# Minibinder design review: a DUF3969 family protein

The target is a DUF3969 family protein from *Rodentolepis nana*.

Target sequence: MEKTIITEDNGVVLLKDEHLIHFSLFQFYPNITEDPFVMDTVSKASMLALCEWIDYRDINRMINRVGEFEKDFLDAHRSEFADLMDAAETLGFQAFLDVYNSLL

Starting binder sequence: MSSYYLSPLGLILNAVRKILYAYRVRKKAKRSKKLSEETREALIEDLDELLEEKYRRLEELMESASPEDREIVAENYEEAKEVIRRFREERNQ

Predicted starting complex, target first:
């Protein structure tokens, strides 16, 4: 399944199944008929960063370096970290929230 | 293409929510025992800049808002101002 998202800054992000399964927001609205779906509270940059986290966390788990990745990701995205946490809340990205609420 | 945009009221309420959330993250960062001192200090400095930017955005939205909209969001706006006041006091300590 693919879903096209229009972000608060009028960006376009295409979410595929490997990303969508992490965002419980879309489980609460299974009959969303709009294509694209508008998310006026999440920026394109935040959406892409969360997708990056999903992609690279899986890779780092396979090589047993997930803890280092989580800290590196925070450092790399430090200036907008609060916005990322807010975006994760909006999307219902609990895995991200669990990691960083524990790390802080 | 059909889309849903935040109304002027929605934009104000979203700006308030982001300020409240950023302040919560700042408090967690300040109390963190797990972050290195270097990371904690850098994160707090970045959060301080973000909070000021979000407040400037909120002020712009309020300035352009109708009197009716200002009345509807008055309590939310006061809550955001209180958070900003606390943040600035804490930063100066």
């Amino acid at each position: 399944m693919e879903k096209t998202i229009i972000t608060e800054d009028n960006g376009v992000v295409l979410l595929k199944d490997e990303h969508l399964i992490h965002f419980s927001l879309f489980q609460f609205y299974p009959n969303i008929t709009e294509d694209p779906f508008v998310m006026d509270t999440v920026s394109k940059a935040s959406m892409l960063a969360l997708c990056e986290w999903i992609d690279y966390r899986d890779i780092n788990r396979m090589i047993n370096r997930v803890g280092e990745f989580e800290k590196d990701f925070l450092d790399a995205h430090r200036s907008e970290f609060a916005d990322l946490m807010d975006a994760a809340e909006t999307l219902g990205f609990q895995a991200f929230l669990d990691v960083y609420n524990s790390l802080l | 293409m059909s889309s849903y945009y935040l109304s002027p009221l929605g934009l104000i309420l979203n700006a308030v929510r982001k300020i409240l959330y950023a302040y919560r993250v700042r408090k967690k960062a300040k109390r963190s025992k797990k972050l290195s001192e270097e990371t904690r200090e850098a994160l707090i400095e970045d959060l301080d800049e973000l909070l000021e930017e979000k407040y400037r955005r909120l002020e712009e939205l309020m300035e352009s808002a109708s009197p009716e909209d200002r009345e509807i969001v008055a309590e939310n706006y006061e809550e955001a101002k209180e958070v900003i006041r606390r943040f600035r006091e804490e930063r100066n300590q």

All structures and binding outcomes described here are computed predictions, not measurements.

## Trial 1: L6→W + R17→Q

The binder with L6→W + R17→Q is expected to bind far less avidly than the starting sequence, which remains the working design. Originally, loop residue L6 rests against target D40 with a backbone hydrogen bond, and R17 in helix 1 forms a salt bridge with target D86. The variant cannot be placed reliably. Losing that charge pair is a plausible cause, but the bulky tryptophan may contribute.

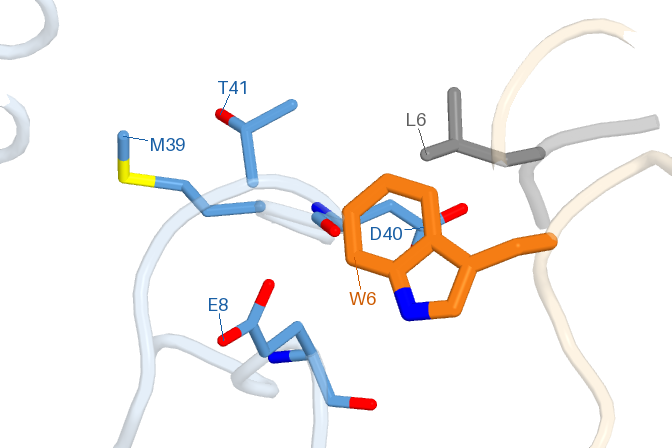
L6→W overlaid on the earlier pose, with the old side chain gray, the new one orange and target E8, M39, D40 and T41 blue. In every panel, a dashed line is a polar contact in that particular model; only those that persist from model to model count as bonds in the text.

## Trial 2: L6→S

According to the model, L6→S likely enhances binding. Leucine lies against target D40, whereas serine only grazes it, so the contacts do not explain the gain. A small polar residue may simply suit a loop beside a carboxylate. S6 enters the working design.

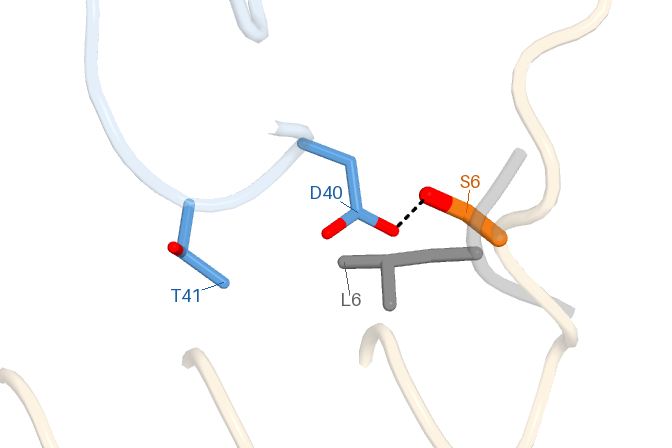
L6→S beside target D40 and T41.

## Trial 3: Y4→E + D46→Y

Consider Y4→E + D46→Y, which is predicted to hurt binding badly. Binder Y4 only brushes target V38, but D46 in helix 2 sits against target R78 and S79 and forms a salt bridge with the arginine. No dependable pose emerges. Tyrosine cannot replace that charge, making position 46 the likelier culprit, though the mutations are not separated.

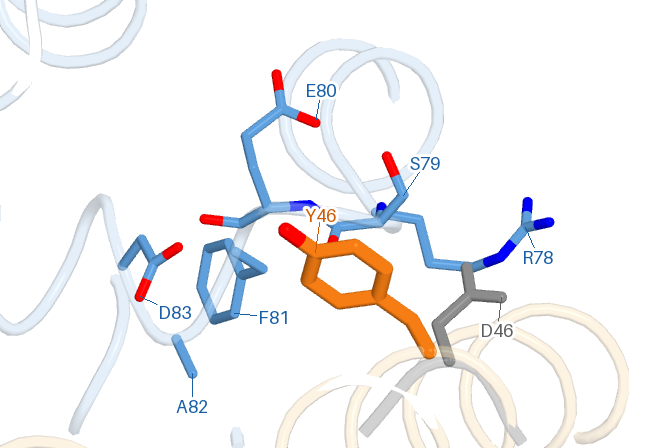
D46→Y overlaid on the earlier pose, with target residues R78 through D83.

## Trial 4: S2→H

For the S2→H variant, predicted affinity holds about steady. S2, in the binder's N-terminal loop, scarcely reaches target N10, and histidine finds no lasting partner. Little is lost or gained, and the working design keeps serine.

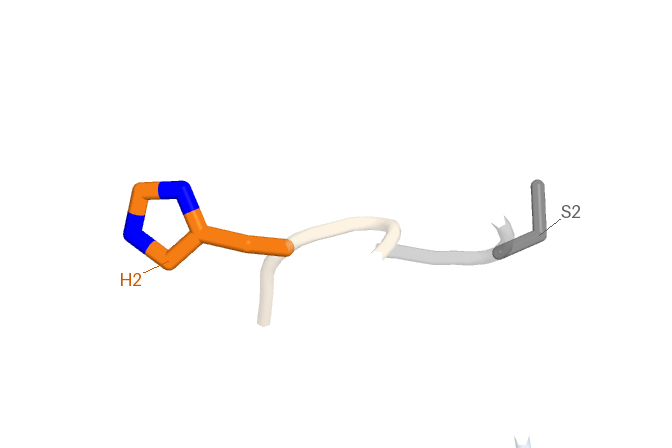
S2→H with the old binder overlaid on the new pose and no target residue near enough to draw.

## Trial 5: K28→T

The computed result for K28→T is much weaker binding. K28 extends from helix 1 to lie against target L104, and with threonine the binder's placement becomes uncertain. Lysine's long hydrocarbon stem probably gives a reach that a short, branched side chain lacks.

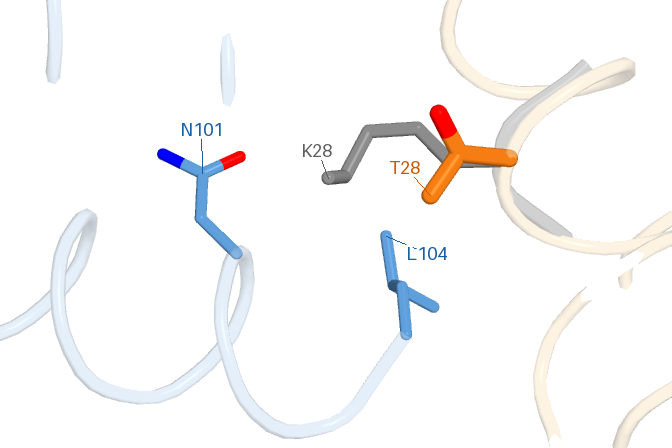
K28→T overlaid on the earlier pose, near target N101 and L104.

## Trial 6: D46→T

The binder with D46→T is predicted to bind far less avidly than the working design. It gives up the aspartate that pairs with target R78 and touches S79, and yields no trustworthy pose. This single substitution shows that position 46 is sensitive on its own. Threonine is similar in size but neutral, which suggests that the charge matters.

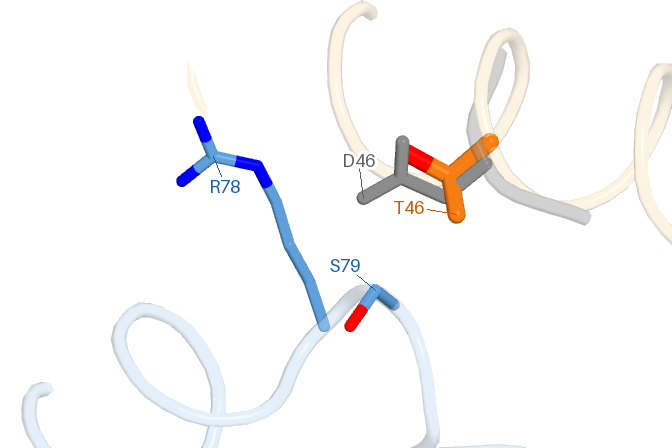
D46→T beside target R78 and S79.

## Trial 7: A42→L + I72→E

The model indicates that A42→L + I72→E likely enhances binding. Position 42 in helix 2 leans on target R78 both before and after, and leucine may cover more of the arginine's aliphatic stem. Position 72 in helix 3 has no persistent target contact in either form, but could act through the fold or overall charge. Neither mutation can be credited alone, and both are carried forward.

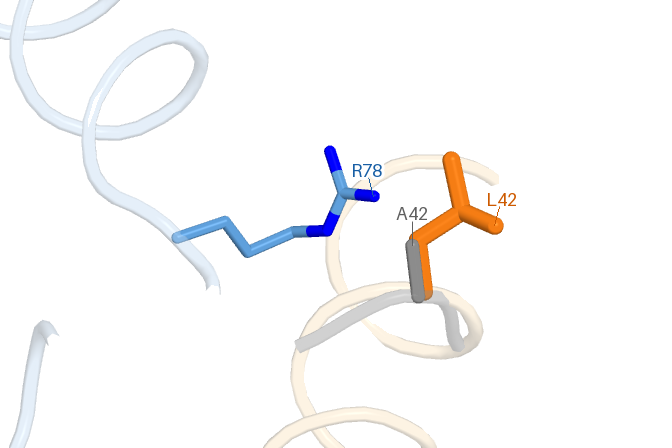
A42→L beside target R78.

## Trial 8: L35→M

Take L35→M, which is expected to hurt binding severely. Binder loop residue L35 makes only glancing contact with target L103 and L104, yet methionine leaves the complex without a well-defined arrangement. Such light contact does not account for the loss; leucine's branched shape may help organize the loop.

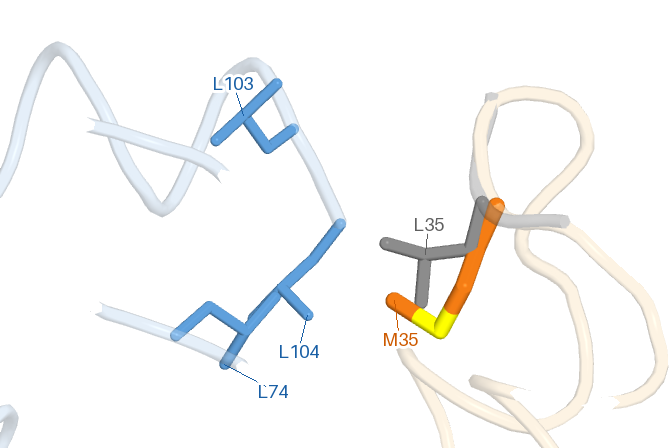
L35→M near target L74, L103 and L104.

## Trial 9: L42→E

For the L42→E variant, modelled affinity declines sharply. Glutamate still lies against target R78 and adds a salt bridge to it. Elsewhere, binder K18 gains a salt bridge with target D86, while binder V25 loses its packing against target F81. The new charge pairs apparently do not make up for reduced nonpolar contact, perhaps because charged groups must shed water to meet. L42 stays.

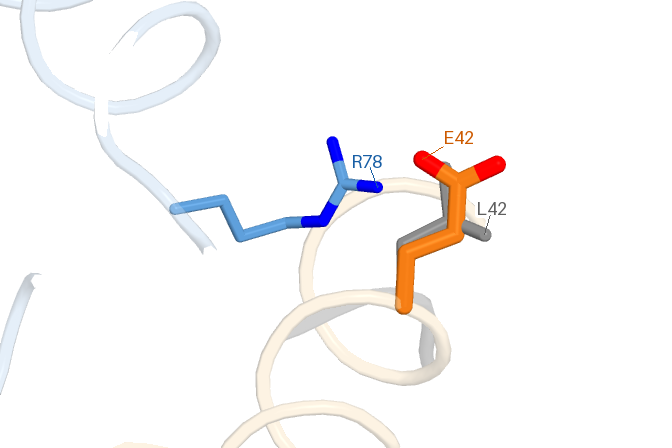
L42→E beside target R78.

## Trial 10: S32→I + D46→Q

The computation for S32→I + D46→Q gives much weaker binding. Binder loop residue S32 only skims target L103 and L104, whereas binder D46 holds the salt bridge to target R78. The variant has no reliable pose. Isoleucine may share the blame, but glutamine, like tyrosine and threonine, removes the charge at position 46.

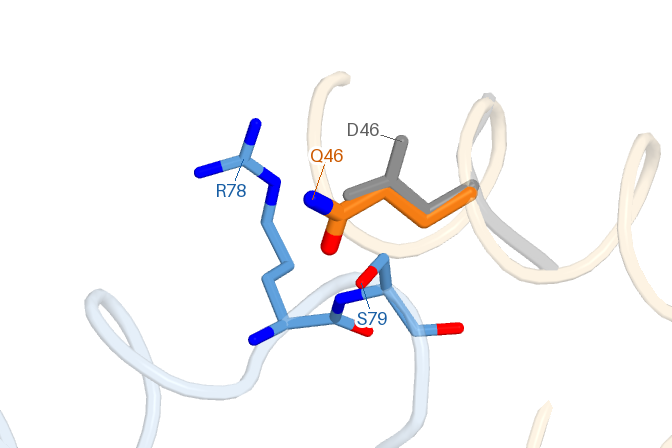
D46→Q overlaid on the earlier pose, beside target R78 and S79.

## Trial 11: Y21→V + E63→K

The binder with Y21→V + E63→K is expected to bind more avidly than the working design. Y21 in helix 1 spans target M85, D86 and E89, while valine here keeps only D86. Position 63 in helix 2 has no stable target contact before or after.

Around the smaller side chain, binder K18 and R24 gain salt bridges with target D86 and E89 respectively, and binder V25 meets target M85. In exchange, binder Y5 and L43 lose their packing against target T41 and F81, and binder K28 loses a hydrogen bond to target N101. Removing the ring may let helix 1 settle better, although neither mutation is tested alone. Both join the working design.

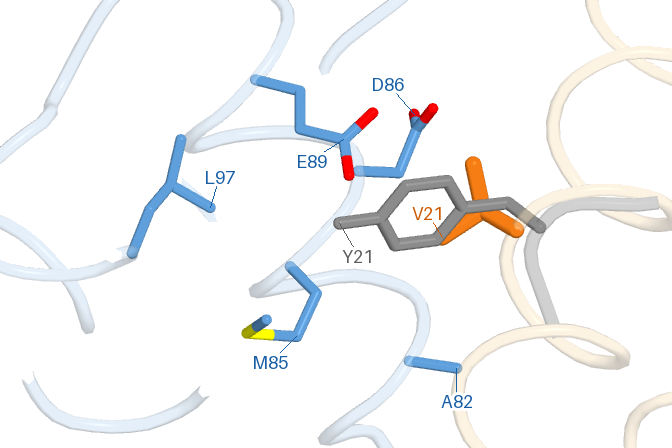
Y21→V with target A82, M85, D86, E89 and L97.

## Trial 12: N14→L

According to the model, N14→L likely diminishes binding greatly. N14 in helix 1 hydrogen-bonds to target E8 and rests against T41, whereas leucine hardly reaches E8. Binder K18 also loses its hydrogen bond to the target T41 backbone, although binder Y5 gains packing on that threonine. This polar patch seems to need hydrogen bonding that leucine cannot supply.

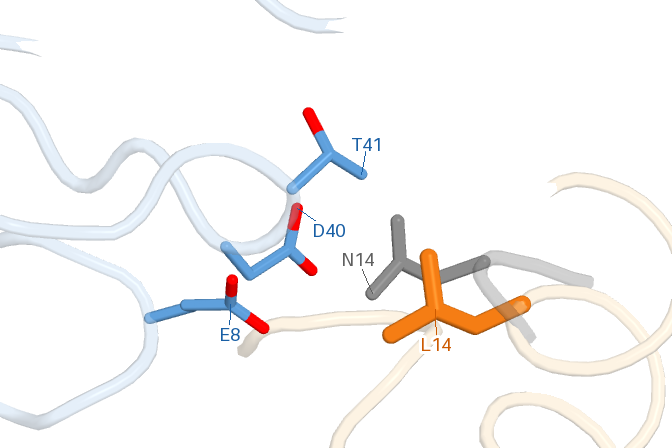
N14→L near target E8, D40 and T41.

## Trial 13: S2→K + L43→V

Consider S2→K + L43→V, predicted to hurt binding substantially. Binder S2 has no regular target partner, while L43 in helix 2 presses against target R78. The variant's position on the target is unresolved. Valine is shorter and less favorable in helices, so position 43 is the likelier cause, but an effect of the lysine cannot be excluded.

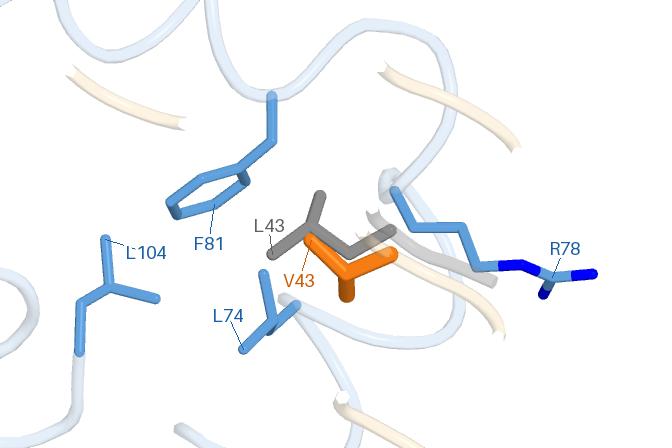
L43→V among target L74, R78, F81 and L104.

## Trial 14: L35→Y

For the L35→Y variant, predicted affinity declines steeply. Binder L35 now nestles against target L104, and tyrosine produces no credible pose. Since both a flexible methionine and a large aromatic ring fare poorly here, leucine's shape appears to matter more than hydrophobicity alone.

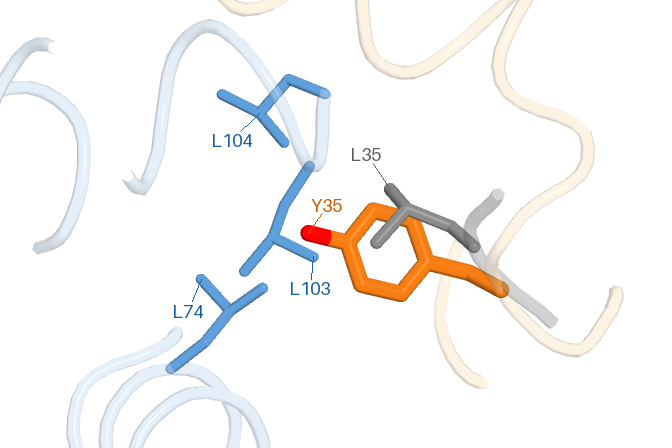
L35→Y near target L74, L103 and L104.

## Trial 15: L50→K

Computed binding for L50→K is essentially unaltered. L50 in helix 2 lightly touches target S79, A82 and D83, while lysine forms a salt bridge with target E80. Binder S6 gains a backbone hydrogen bond to target D40, but binder V25 loses its packing against target A82. These changes may offset one another, and the mutation is not adopted.

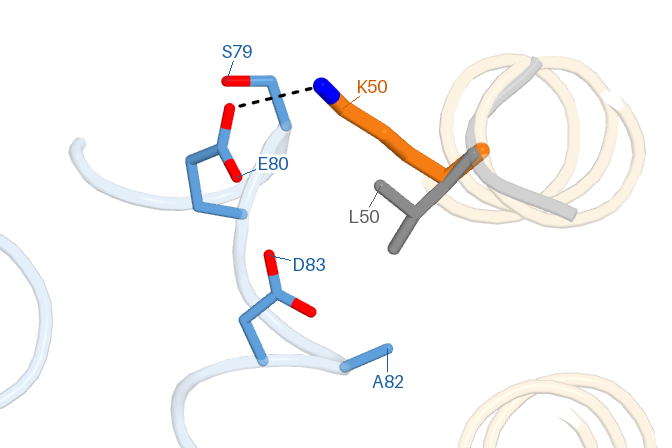
L50→K near target S79, E80, A82 and D83.

## Trial 16: K18→R

The binder with K18→R is predicted to bind more avidly than the working design. Lysine at this helix 1 position already hydrogen-bonds to the target T41 backbone and pairs with target D86. Arginine keeps both interactions, packs against D86 and adds a salt bridge to target E8. Binder N14 and R17 also gain hydrogen bonds to the backbones of target D40 and T41 respectively. The broad guanidinium group can engage several partners at once, which probably knits this polar region together. R18 is carried forward.

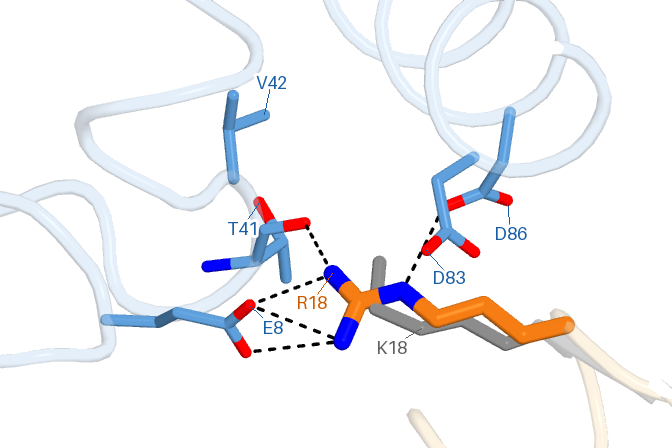
K18→R among target E8, T41, V42, D83 and D86.

## Trial 17: S6→L

The model suggests that S6→L likely has little effect on binding. Serine sits at the fringe of target E8 and D40; restoring leucine brings back packing against D40, and binder K34 gains a hydrogen bond to target S102. Serine's earlier advantage thus appears to depend on the surrounding sequence. The working design retains S6.

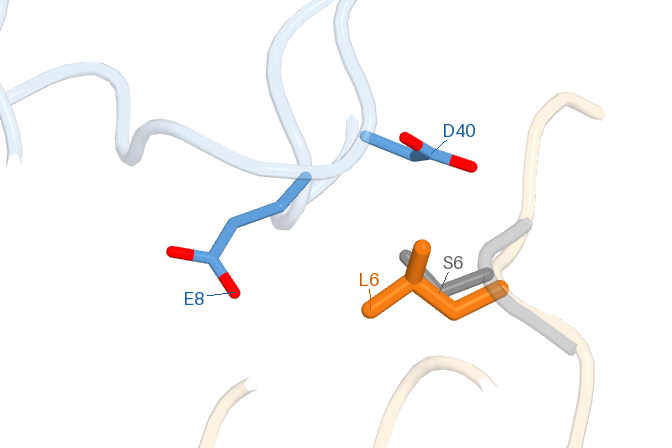
S6→L beside target E8 and D40.

## Trial 18: R17→E + R24→M

Take R17→E + R24→M, which is expected to hurt binding badly. Binder R17 pairs with target D86 and hydrogen-bonds to the T41 backbone, while binder R24 pairs with target E89. Glutamate still touches D86 but puts negative charge near both acids, and methionine makes no sustained contact. Binder N14 also loses its bond to the target D40 backbone. Repulsion and lost salt bridges plausibly combine, though each mutation's share is unknown.

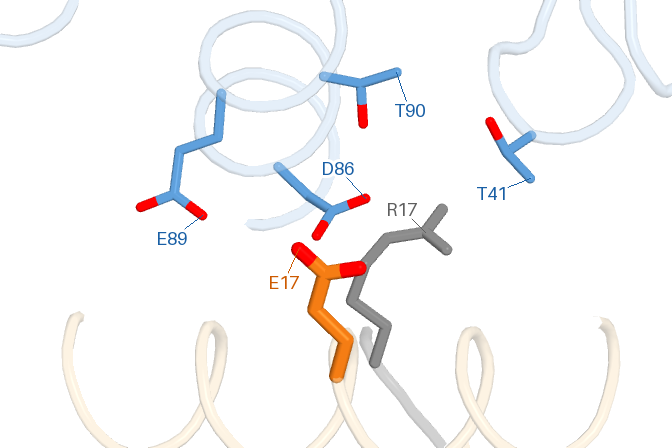
R17→E near target T41, D86, E89 and T90.

## Trial 19: T39→N

For the T39→N variant, modelled affinity holds roughly steady. T39 in helix 2 grazes target L74, D75 and R78, and asparagine grazes only D75. Binder Y4 picks up target P36 and binder K34 gains a hydrogen bond to target S102, while binder V25 loses its packing against target F81. The position looks peripheral, and threonine stays.

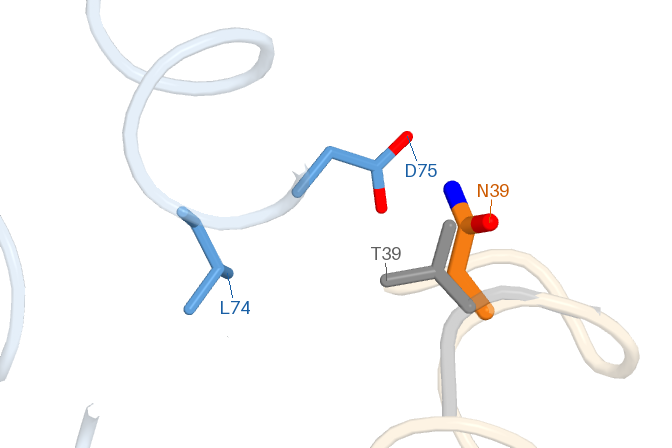
T39→N beside target L74 and D75.

## The resulting design: L6→S + K18→R + Y21→V + A42→L + E63→K + I72→E

The best design overall is the one from trial 16. It is predicted to bind far better than the starting sequence, with a confidently modelled interface.

Final binder sequence: MSSYYSSPLGLILNAVRRILVAYRVRKKAKRSKKLSEETRELLIEDLDELLEEKYRRLEELMKSASPEDREEVAENYEEAKEVIRRFREERNQ

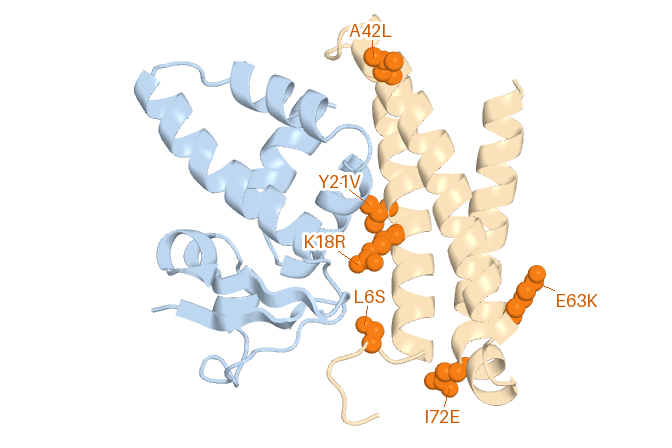
The whole final complex, with the target pale blue, the binder pale orange and side chains that differ from the start as orange spheres.

## What this target wants from a binder

The predictions favor positive charge facing the target's acids: binder R17 against D86, R18 between E8 and D86, R24 against E89, and K54 against D83. Arginine outperforms lysine at position 18. Binder N14 completes this network with hydrogen bonds to target E8 and the D40 backbone. Alongside it, compact nonpolar residues at binder positions 21 and 25 cover the target helix around F81, A82 and M85.

Around target R78, the favored arrangement is aspartate at binder position 46 with leucines at 42 and 43. At the target's C-terminal L103 and L104, the predictions favor the binder's long K28 and branched L35, with S32 and K34 adding contact. The support for V21 and L42 over the starting residues comes from paired mutations.

The changes to avoid are neutralizing binder D46, making N14 hydrophobic, shortening K28, reshaping L35, placing an acid at position 42, and stripping positive charge from helix 1. Single substitutions at binder positions 2, 39 and 50 make little predicted difference, and position 6 accepts serine or leucine. An added salt bridge does not by itself improve predicted binding, so it is best judged together with the packing and hydrogen bonds that change around it.